A surface that sets hydrophobic strands beside loops rich in lysine and glutamate poses a mixed chemical problem: a binder has to cover nonpolar side chains without stranding nearby charges or backbone groups away from water. Here that surface belonged to immunity protein 8 of a Pseudomonas polymorphic toxin system, and the binder was a nanobody (VHH). Every structure and binding outcome below was predicted by computer, not measured.

Target sequence: MSITNPKVIDIWAIPKSAPDSLLLIMVDPLEWGDEAAHSEHLLLLQEKINTYITFIESEEIYSEIPDACGKHLIIRVLGLHELPEQVDWFFKRIIEILHERSIGFDFELKVKEEAPSL

Starting nanobody: DVQLVESGGGLVQPGGSLRLSCAASGFSSSIRTSGWFRQAPGKEREFIGAIDLGTGTIFYAISEKGRFTISRDNSKNTLYLQMNSLRPEDTAVYYCAKSSMNLYELPGYPDYWGQGTLVTVSS

Predicted complex (target, then binder):
């Protein structure tokens, strides 16, 4: 499960707080590095996002996840690292594209929980 | 004493159903997630799904095609895996797991494992 495996859908969930929504979640564990590395990272994200859009628009999602029928669909990037300002344009563009298709899109930063001390 | 004990495995015909149980004891409130994995002979251990114990949200790997359902009974401290429309490819040892972190992402490595229960799908 990772954007380094771009042909695969990673995870789905129906949030308790939004039971009329279905999340399709992709995992981005990669560090962003310097600006020279951003292009390669964005290409991986783009390929993964296209796989997710195809899964939805081919209607394969409804045979694979019957519970998705009638739900508001949301694609979520679950990232381990903060987004650099230099890549904000990419995420804003994807939000616009998916909004036109009635698909939600967002990014969630996950940090490891602090280990408890003794 | 921290324990996870899976039960409910066995032999089932294709198209059949099984419900696996995972009884847990001795765990602290620091456990964030509880979930199911499986391992077929000669293959890597595979994530099935997990519940976030704080929010109650259940997360599934896509490979199950909606055939498996996770639920819990907090009064009995038990996690369930309902498996429907079973296929020979579902033959594996099924493991319950618990973690202080998300099971489906970081590092994909639970803090605690049960002993496993064997499920065999064969005519």
């Amino acid at each position: 499960m990772s954007i380094t495996n771009p042909k695969v859908i990673d995870i789905w969930a129906i949030p308790k707080s939004a039971p009329d929504s279905l999340l399709l979640i992709m995992v981005d564990p990669l560090e962003w590095g310097d600006e020279a590395a951003h292009s390669e990272h964005l290409l991986l994200l783009q390929e993964k996002i296209n796989t997710y859009i195809t899964f939805i628009e081919s209607e394969e999602i409804y045979s694979e996840i019957p519970d998705a029928c009638g739900k508001h669909l949301i694609i979520r990037v679950l990232g381990l690292h903060e987004l650099p300002e230099q890549v904000d344009w990419f995420f804003k563009r994807i939000i616009e594209i998916l909004h036109e298709r009635s698909i939600g899109f967002d990014f969630e930063l996950k940090v490891k929980e602090e280990a408890p001390s003794l | 004493d921290v324990q996870l004990v899976e039960s409910g495995g066995g032999l089932v015909q294709p198209g059949g159903s099984l419900r696996l149980s995972c009884a847990a004891s001795g765990f602290s409130s620091s456990i964030r997630t509880s979930g199911w994995f499986r391992q077929a002979p000669g293959k890597e251990r595979e994530f099935i799904g997990a519940i976030d114990l704080g929010t109650g949200t259940i997360f599934y790997a896509i490979s199950e095609k909606g055939r498996f359902t996770i639920s819990r009974d907090n009064s009995k401290n038990t996690l369930y895996l309902q498996m429907n429309s079973l296929r020979p490819e579902d033959t594996a040892v099924y493991y319950c797991a618990k973690s202080s972190m998300n099971l489906y992402e970081l590092p994909g490595y639970p803090d605690y494992w049960g002993q496993g229960t064997l499920v065999t799908v064969s005519s």

Residues are numbered sequentially along each chain, without an antibody numbering scheme. In the starting model, the nanobody's Phe59 in CDR2 lay against target Ile11, Ala13 and Ile25, while its framework residues Phe47, Tyr60, Ile62 and Lys65 extended the interface. CDR1 reached target Glu113, and CDR3 met target Ile11, Leu78 and Leu80. Each candidate was made from the best design so far, the incumbent, and compared with it.

The first candidate carried p.Ser100His in CDR3, and predicted affinity fell. The binder's serine had only grazed target Glu113, and histidine did no more. The larger ring gained nothing, though these contacts did not explain the loss.

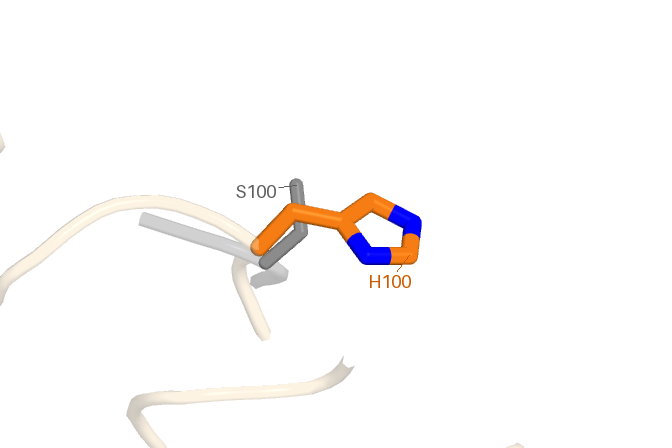
The p.Ser100His site, with no target residue near enough to draw; close-ups show the old side chain in gray, the new one in orange and any target residues in blue. Each close-up shows one of several predicted models, with close polar atoms joined by dashes; the text follows the consensus of the predictions, so the two can differ.

In CDR2, p.Phe59Val was predicted to weaken binding greatly. Phenylalanine had covered target Ile11, Ala13 and Ile25, a nonpolar patch on the strands, whereas the valine variant could not be placed reliably. Valine is also hydrophobic, but it was probably too small to span that patch.

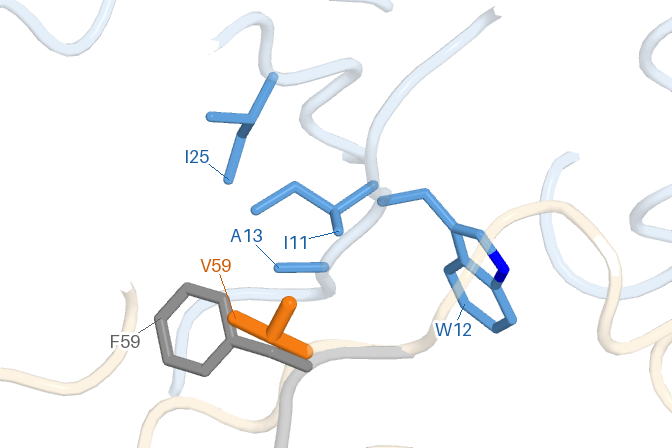
The p.Phe59Val substitution beside target Ile11, Trp12, Ala13 and Ile25.

With p.Arg32Lys in CDR1, predicted affinity fell. Arginine had rested against target Glu113 and formed a salt bridge with it, despite the like charge of target Lys110 nearby. The lysine model was too uncertain to interpret. Since the charge was conserved, arginine's reach or its broad hydrogen-bonding tip may have mattered.

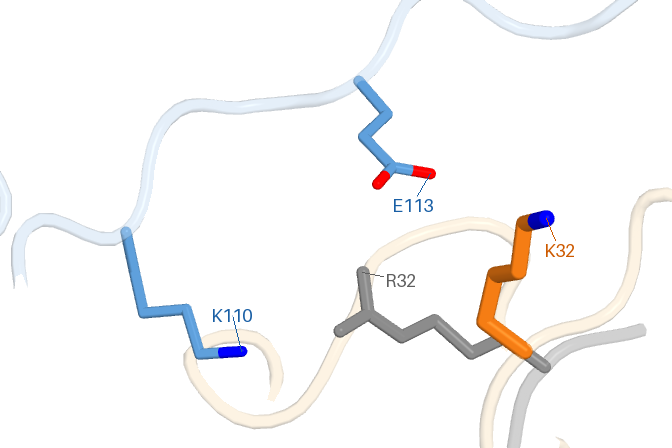
The p.Arg32Lys substitution with target Lys110 and Glu113.

The CDR2 substitution p.Thr57Gln was predicted to weaken binding. Threonine had made a hydrogen bond to the backbone of target Lys16, and no dependable arrangement emerged with glutamine. An amide can form hydrogen bonds too, but on a longer, more flexible arm it may have been poorly placed for this one.

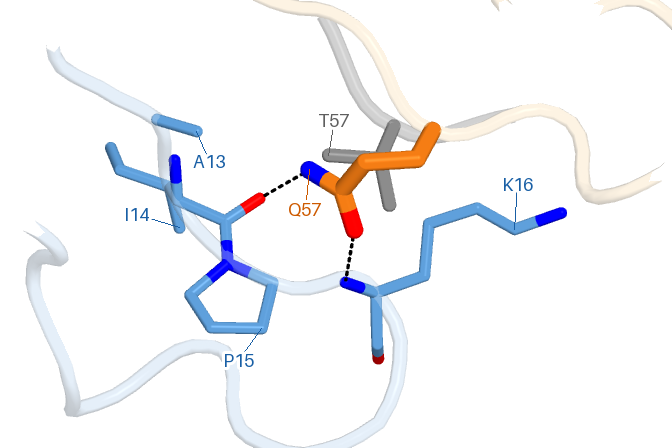
The p.Thr57Gln substitution alongside target Ala13, Ile14, Pro15 and Lys16.

At the same position, p.Thr57Met made predicted affinity fall sharply, and again the complex was not modelled with confidence. Methionine is longer than threonine and lacks its hydroxyl, so it plausibly combined a poor fit with loss of the bond to target Lys16.

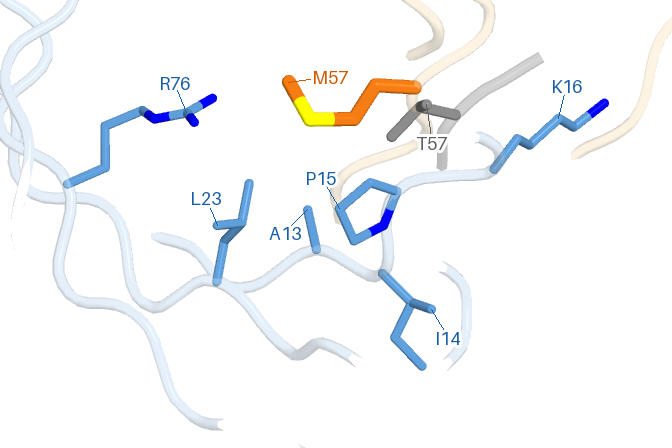
The p.Thr57Met substitution among target residues Ala13 to Lys16, Leu23 and Arg76.

Predicted affinity was essentially unchanged by p.Tyr104His in CDR3, so the starting design remained the incumbent. Tyrosine had leaned on target Ile11 and Leu78, while histidine kept no consistent contact. That these contacts could vanish at no evident cost suggested that the tyrosine brought little net benefit.

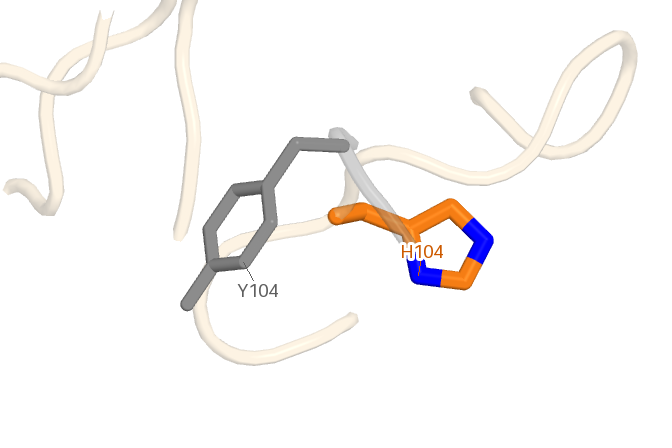
The p.Tyr104His site, with the earlier binder superimposed on the new pose and no target residue in drawing range.

Another substitution there, p.Tyr104Val, was predicted to strengthen binding, and this candidate became the incumbent. Valine also gave up tyrosine's contacts with target Ile11 and Leu78 and found no lasting partner. The binder shifted, however: its Leu103 came against target Lys110, and its Glu105 left target Leu80. Because histidine had shed the same contacts without a gain, the benefit may have come from how the small, branched valine shaped the loop.

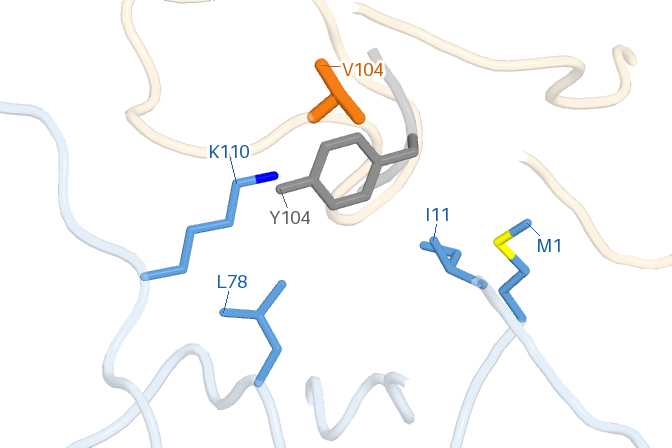
The p.Tyr104Val substitution with target Met1, Ile11, Leu78 and Lys110.

On this Val104 background, predicted affinity fell with p.Leu106Phe in CDR3. Leucine had nestled against target Val27 and Leu78, but phenylalanine held on to neither. The binder moved, and its Leu103 lost touch with target Lys110. The rigid ring may not have fitted a space that had accommodated leucine.

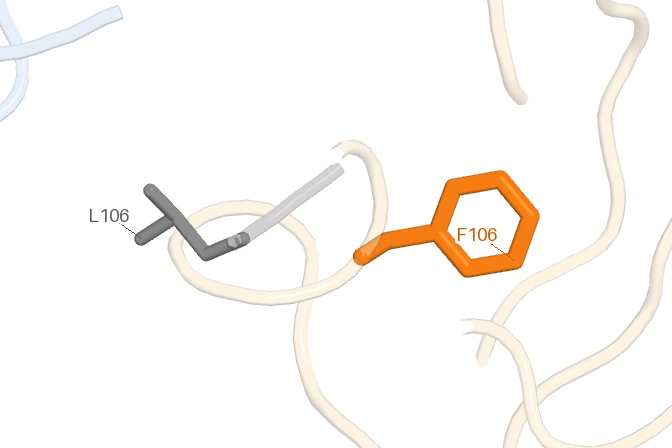
The p.Leu106Phe site, with the earlier binder overlaid on the new pose and no target residue close enough to show.

The same exchange elsewhere in CDR3, p.Leu103Phe, raised predicted affinity and was carried forward with Val104. Leucine had touched target Leu78 and Lys110; phenylalanine lay against target Ile11 and Leu78, the nonpolar pair once met by the binder's Tyr104. Backbone hydrogen bonds also appeared between binder Ser100 and target Glu113, and between binder Asn102 and target Val111. The ring probably anchored the loop where its main chain could pair with the target's.

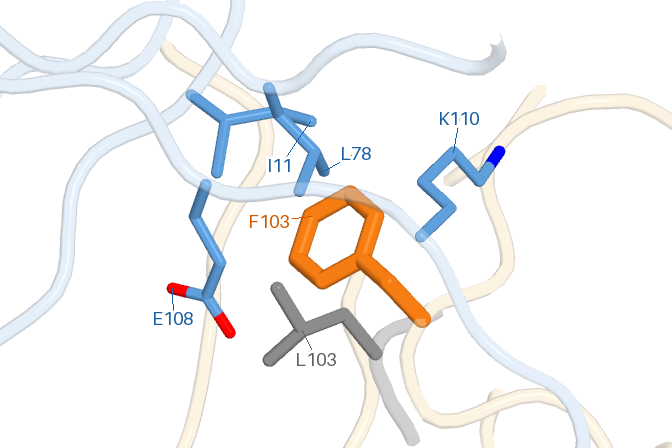
The p.Leu103Phe substitution with target Ile11, Leu78, Glu108 and Lys110.

Back in CDR2, p.Thr57Leu was predicted to weaken binding severely. In the incumbent, threonine touched target Pro15 as well as bonding to the backbone of target Lys16. Leucine yielded no trustworthy model. Glutamine, methionine and leucine are all larger than threonine, and the nonpolar ones fared worst, which suggested a need for both compactness and polarity.

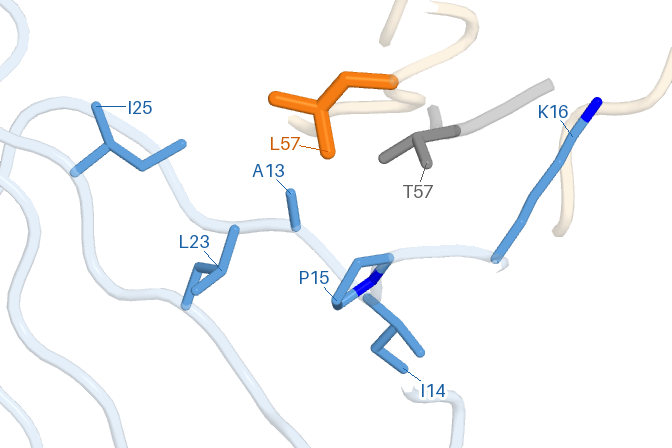
The p.Thr57Leu substitution among target residues Ala13 to Lys16, Leu23 and Ile25.

With p.Arg32Gly in CDR1, predicted affinity fell steeply. Glycine offered nothing in place of the salt bridge to target Glu113. The binder's Ser100 and Asn102 also lost their backbone pairing, and its Met101 left target Lys110. A new salt bridge from binder Lys65 to target Glu64 did not compensate. The arginine therefore seemed to help hold CDR3 against the target as well.

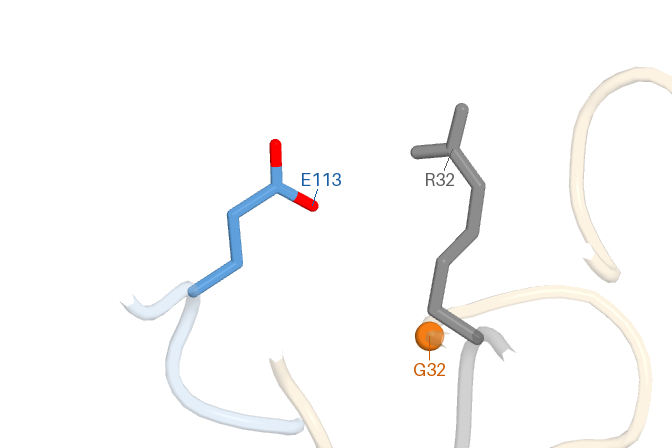
The p.Arg32Gly substitution and target Glu113.

The candidate bearing p.Gly56Asp in CDR2 had about the same predicted affinity as the incumbent and was not retained. Glycine had scarcely reached target Lys16, whereas aspartate rested against it. No salt bridge was seen despite the opposite charges, and any attraction may have been offset by the cost of displacing water.

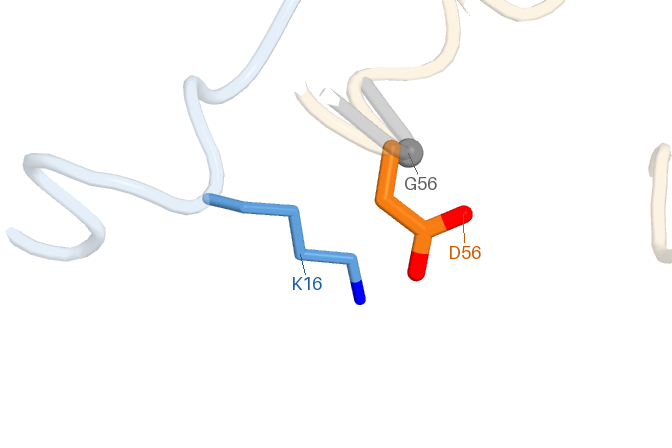
The p.Gly56Asp substitution and target Lys16.

In CDR3, p.Met101Asn left predicted binding roughly level, so methionine stayed. It had lain along target Lys110 and Lys112, and asparagine kept only the latter. The binder's Ser100 and Asn102 lost their backbone pairing and its Arg32 fitted less closely against target Glu113, while its Lys65 gained a salt bridge to target Glu64. These changes may have balanced out.

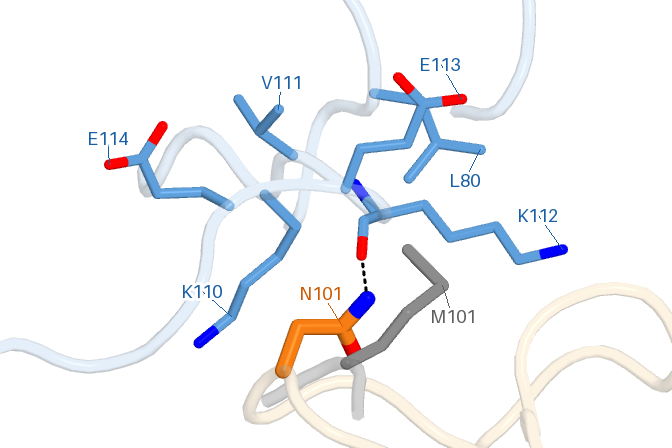
The p.Met101Asn substitution with target Leu80 and the stretch from Lys110 to Glu114.

At that position, p.Met101Glu was predicted to weaken binding. Glutamate likewise kept target Lys112 and lost target Lys110, but it also put a negative charge near target Glu113. Binder Asn102 lost both its hydrogen bonding and its packing with target Val111, although binder Lys65 again bridged to target Glu64. As neutral asparagine had been tolerated, repulsion was a reasonable explanation, even with lysines so close.

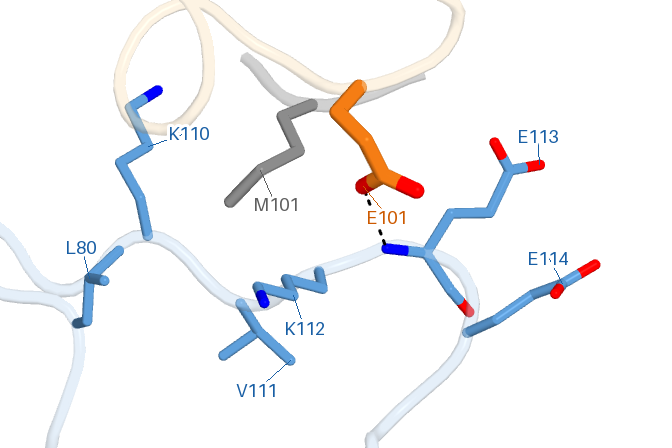
The p.Met101Glu substitution beside target Leu80 and residues Lys110 to Glu114.

Predicted affinity fell when p.Glu105Val was introduced into CDR3. In the incumbent, glutamate touched target Met1 and Val27 and formed a salt bridge with target Lys110. Valine kept the nonpolar contacts and added target Ile11, and binder Tyr109 reached target Leu80. The salt bridge was gone, however, as were the hydrogen bonds from binder Asn102 to target Val111 and the close fit of binder Arg32 against target Glu113. The extra hydrophobic contact apparently did not repay these losses.

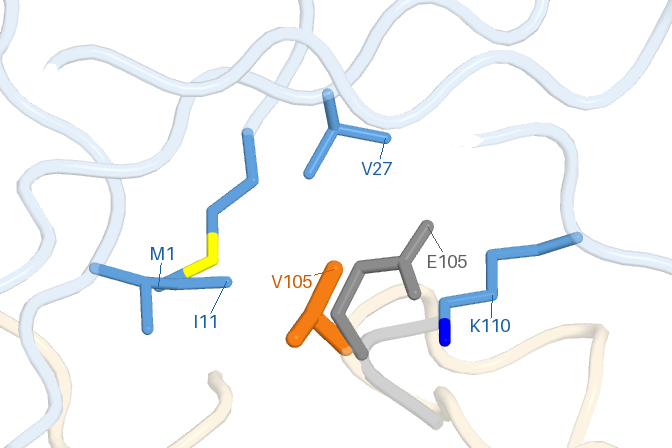
The p.Glu105Val substitution with target Met1, Ile11, Val27 and Lys110.

Farther along the binder's CDR3, p.Pro110Ala was predicted to strengthen binding and was kept. Neither proline nor alanine touched the target consistently, so the contacts offered no explanation. Releasing proline's constraint on the backbone might have let the loop settle more comfortably.

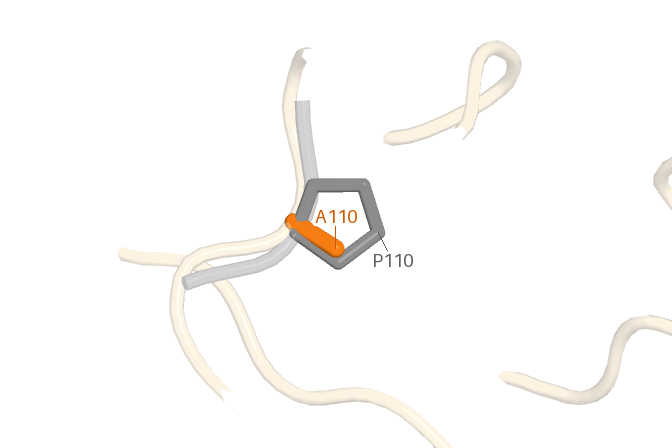
The binder's p.Pro110Ala site, with no target residue near enough to draw.

The best design overall was p.Leu103Phe/p.Tyr104Val/p.Pro110Ala. Its predicted affinity was far higher than that of the starting nanobody, and its interface was modelled with confidence.

Final nanobody: DVQLVESGGGLVQPGGSLRLSCAASGFSSSIRTSGWFRQAPGKEREFIGAIDLGTGTIFYAISEKGRFTISRDNSKNTLYLQMNSLRPEDTAVYYCAKSSMNFVELPGYADYWGQGTLVTVSS

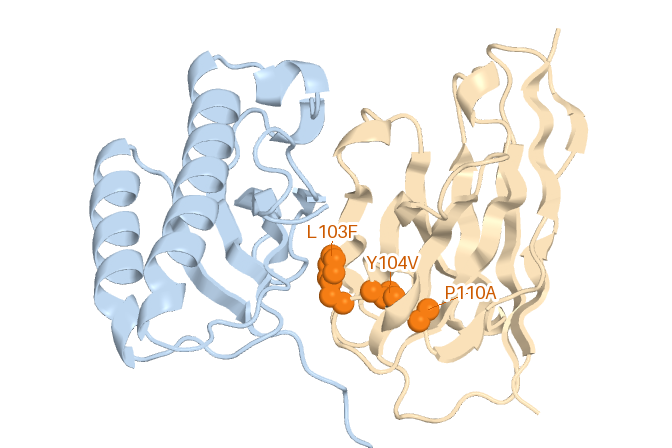
The whole final complex, with the target in pale blue, the binder in pale orange and the side chains of p.Leu103Phe/p.Tyr104Val/p.Pro110Ala as orange spheres.

Taken together, the predictions favored a binder that covered the target's nonpolar strands with well-placed aromatic rings: Phe59 over target Ile11, Ala13 and Ile25, and Phe103 over target Ile11 and Leu78. The framework supplied further contacts, though none was tested by substitution. Binder Phe47 met target Met1 and Ile11, binder Tyr60 and Ile62 paired with the backbone of target Trp12 and Asp10, and binder Lys65 bridged to target Glu64.

Around that core, the models preferred specific polar partners: arginine at binder position 32 for target Glu113, a compact threonine at 57 for the backbone of target Lys16, and glutamate at 105 for target Lys110. The binder's CDR3 did best with Ser100 and Asn102 paired to the target's main chain, and with small side chains at 104 and 110, where valine and alanine seemed to help indirectly. On the binder, the predictions argued against shrinking the ring at 59, enlarging the side chain at 57, placing histidine at 100 or phenylalanine at 106, adding a negative charge at 101, and giving up the salt bridges at 32 and 105.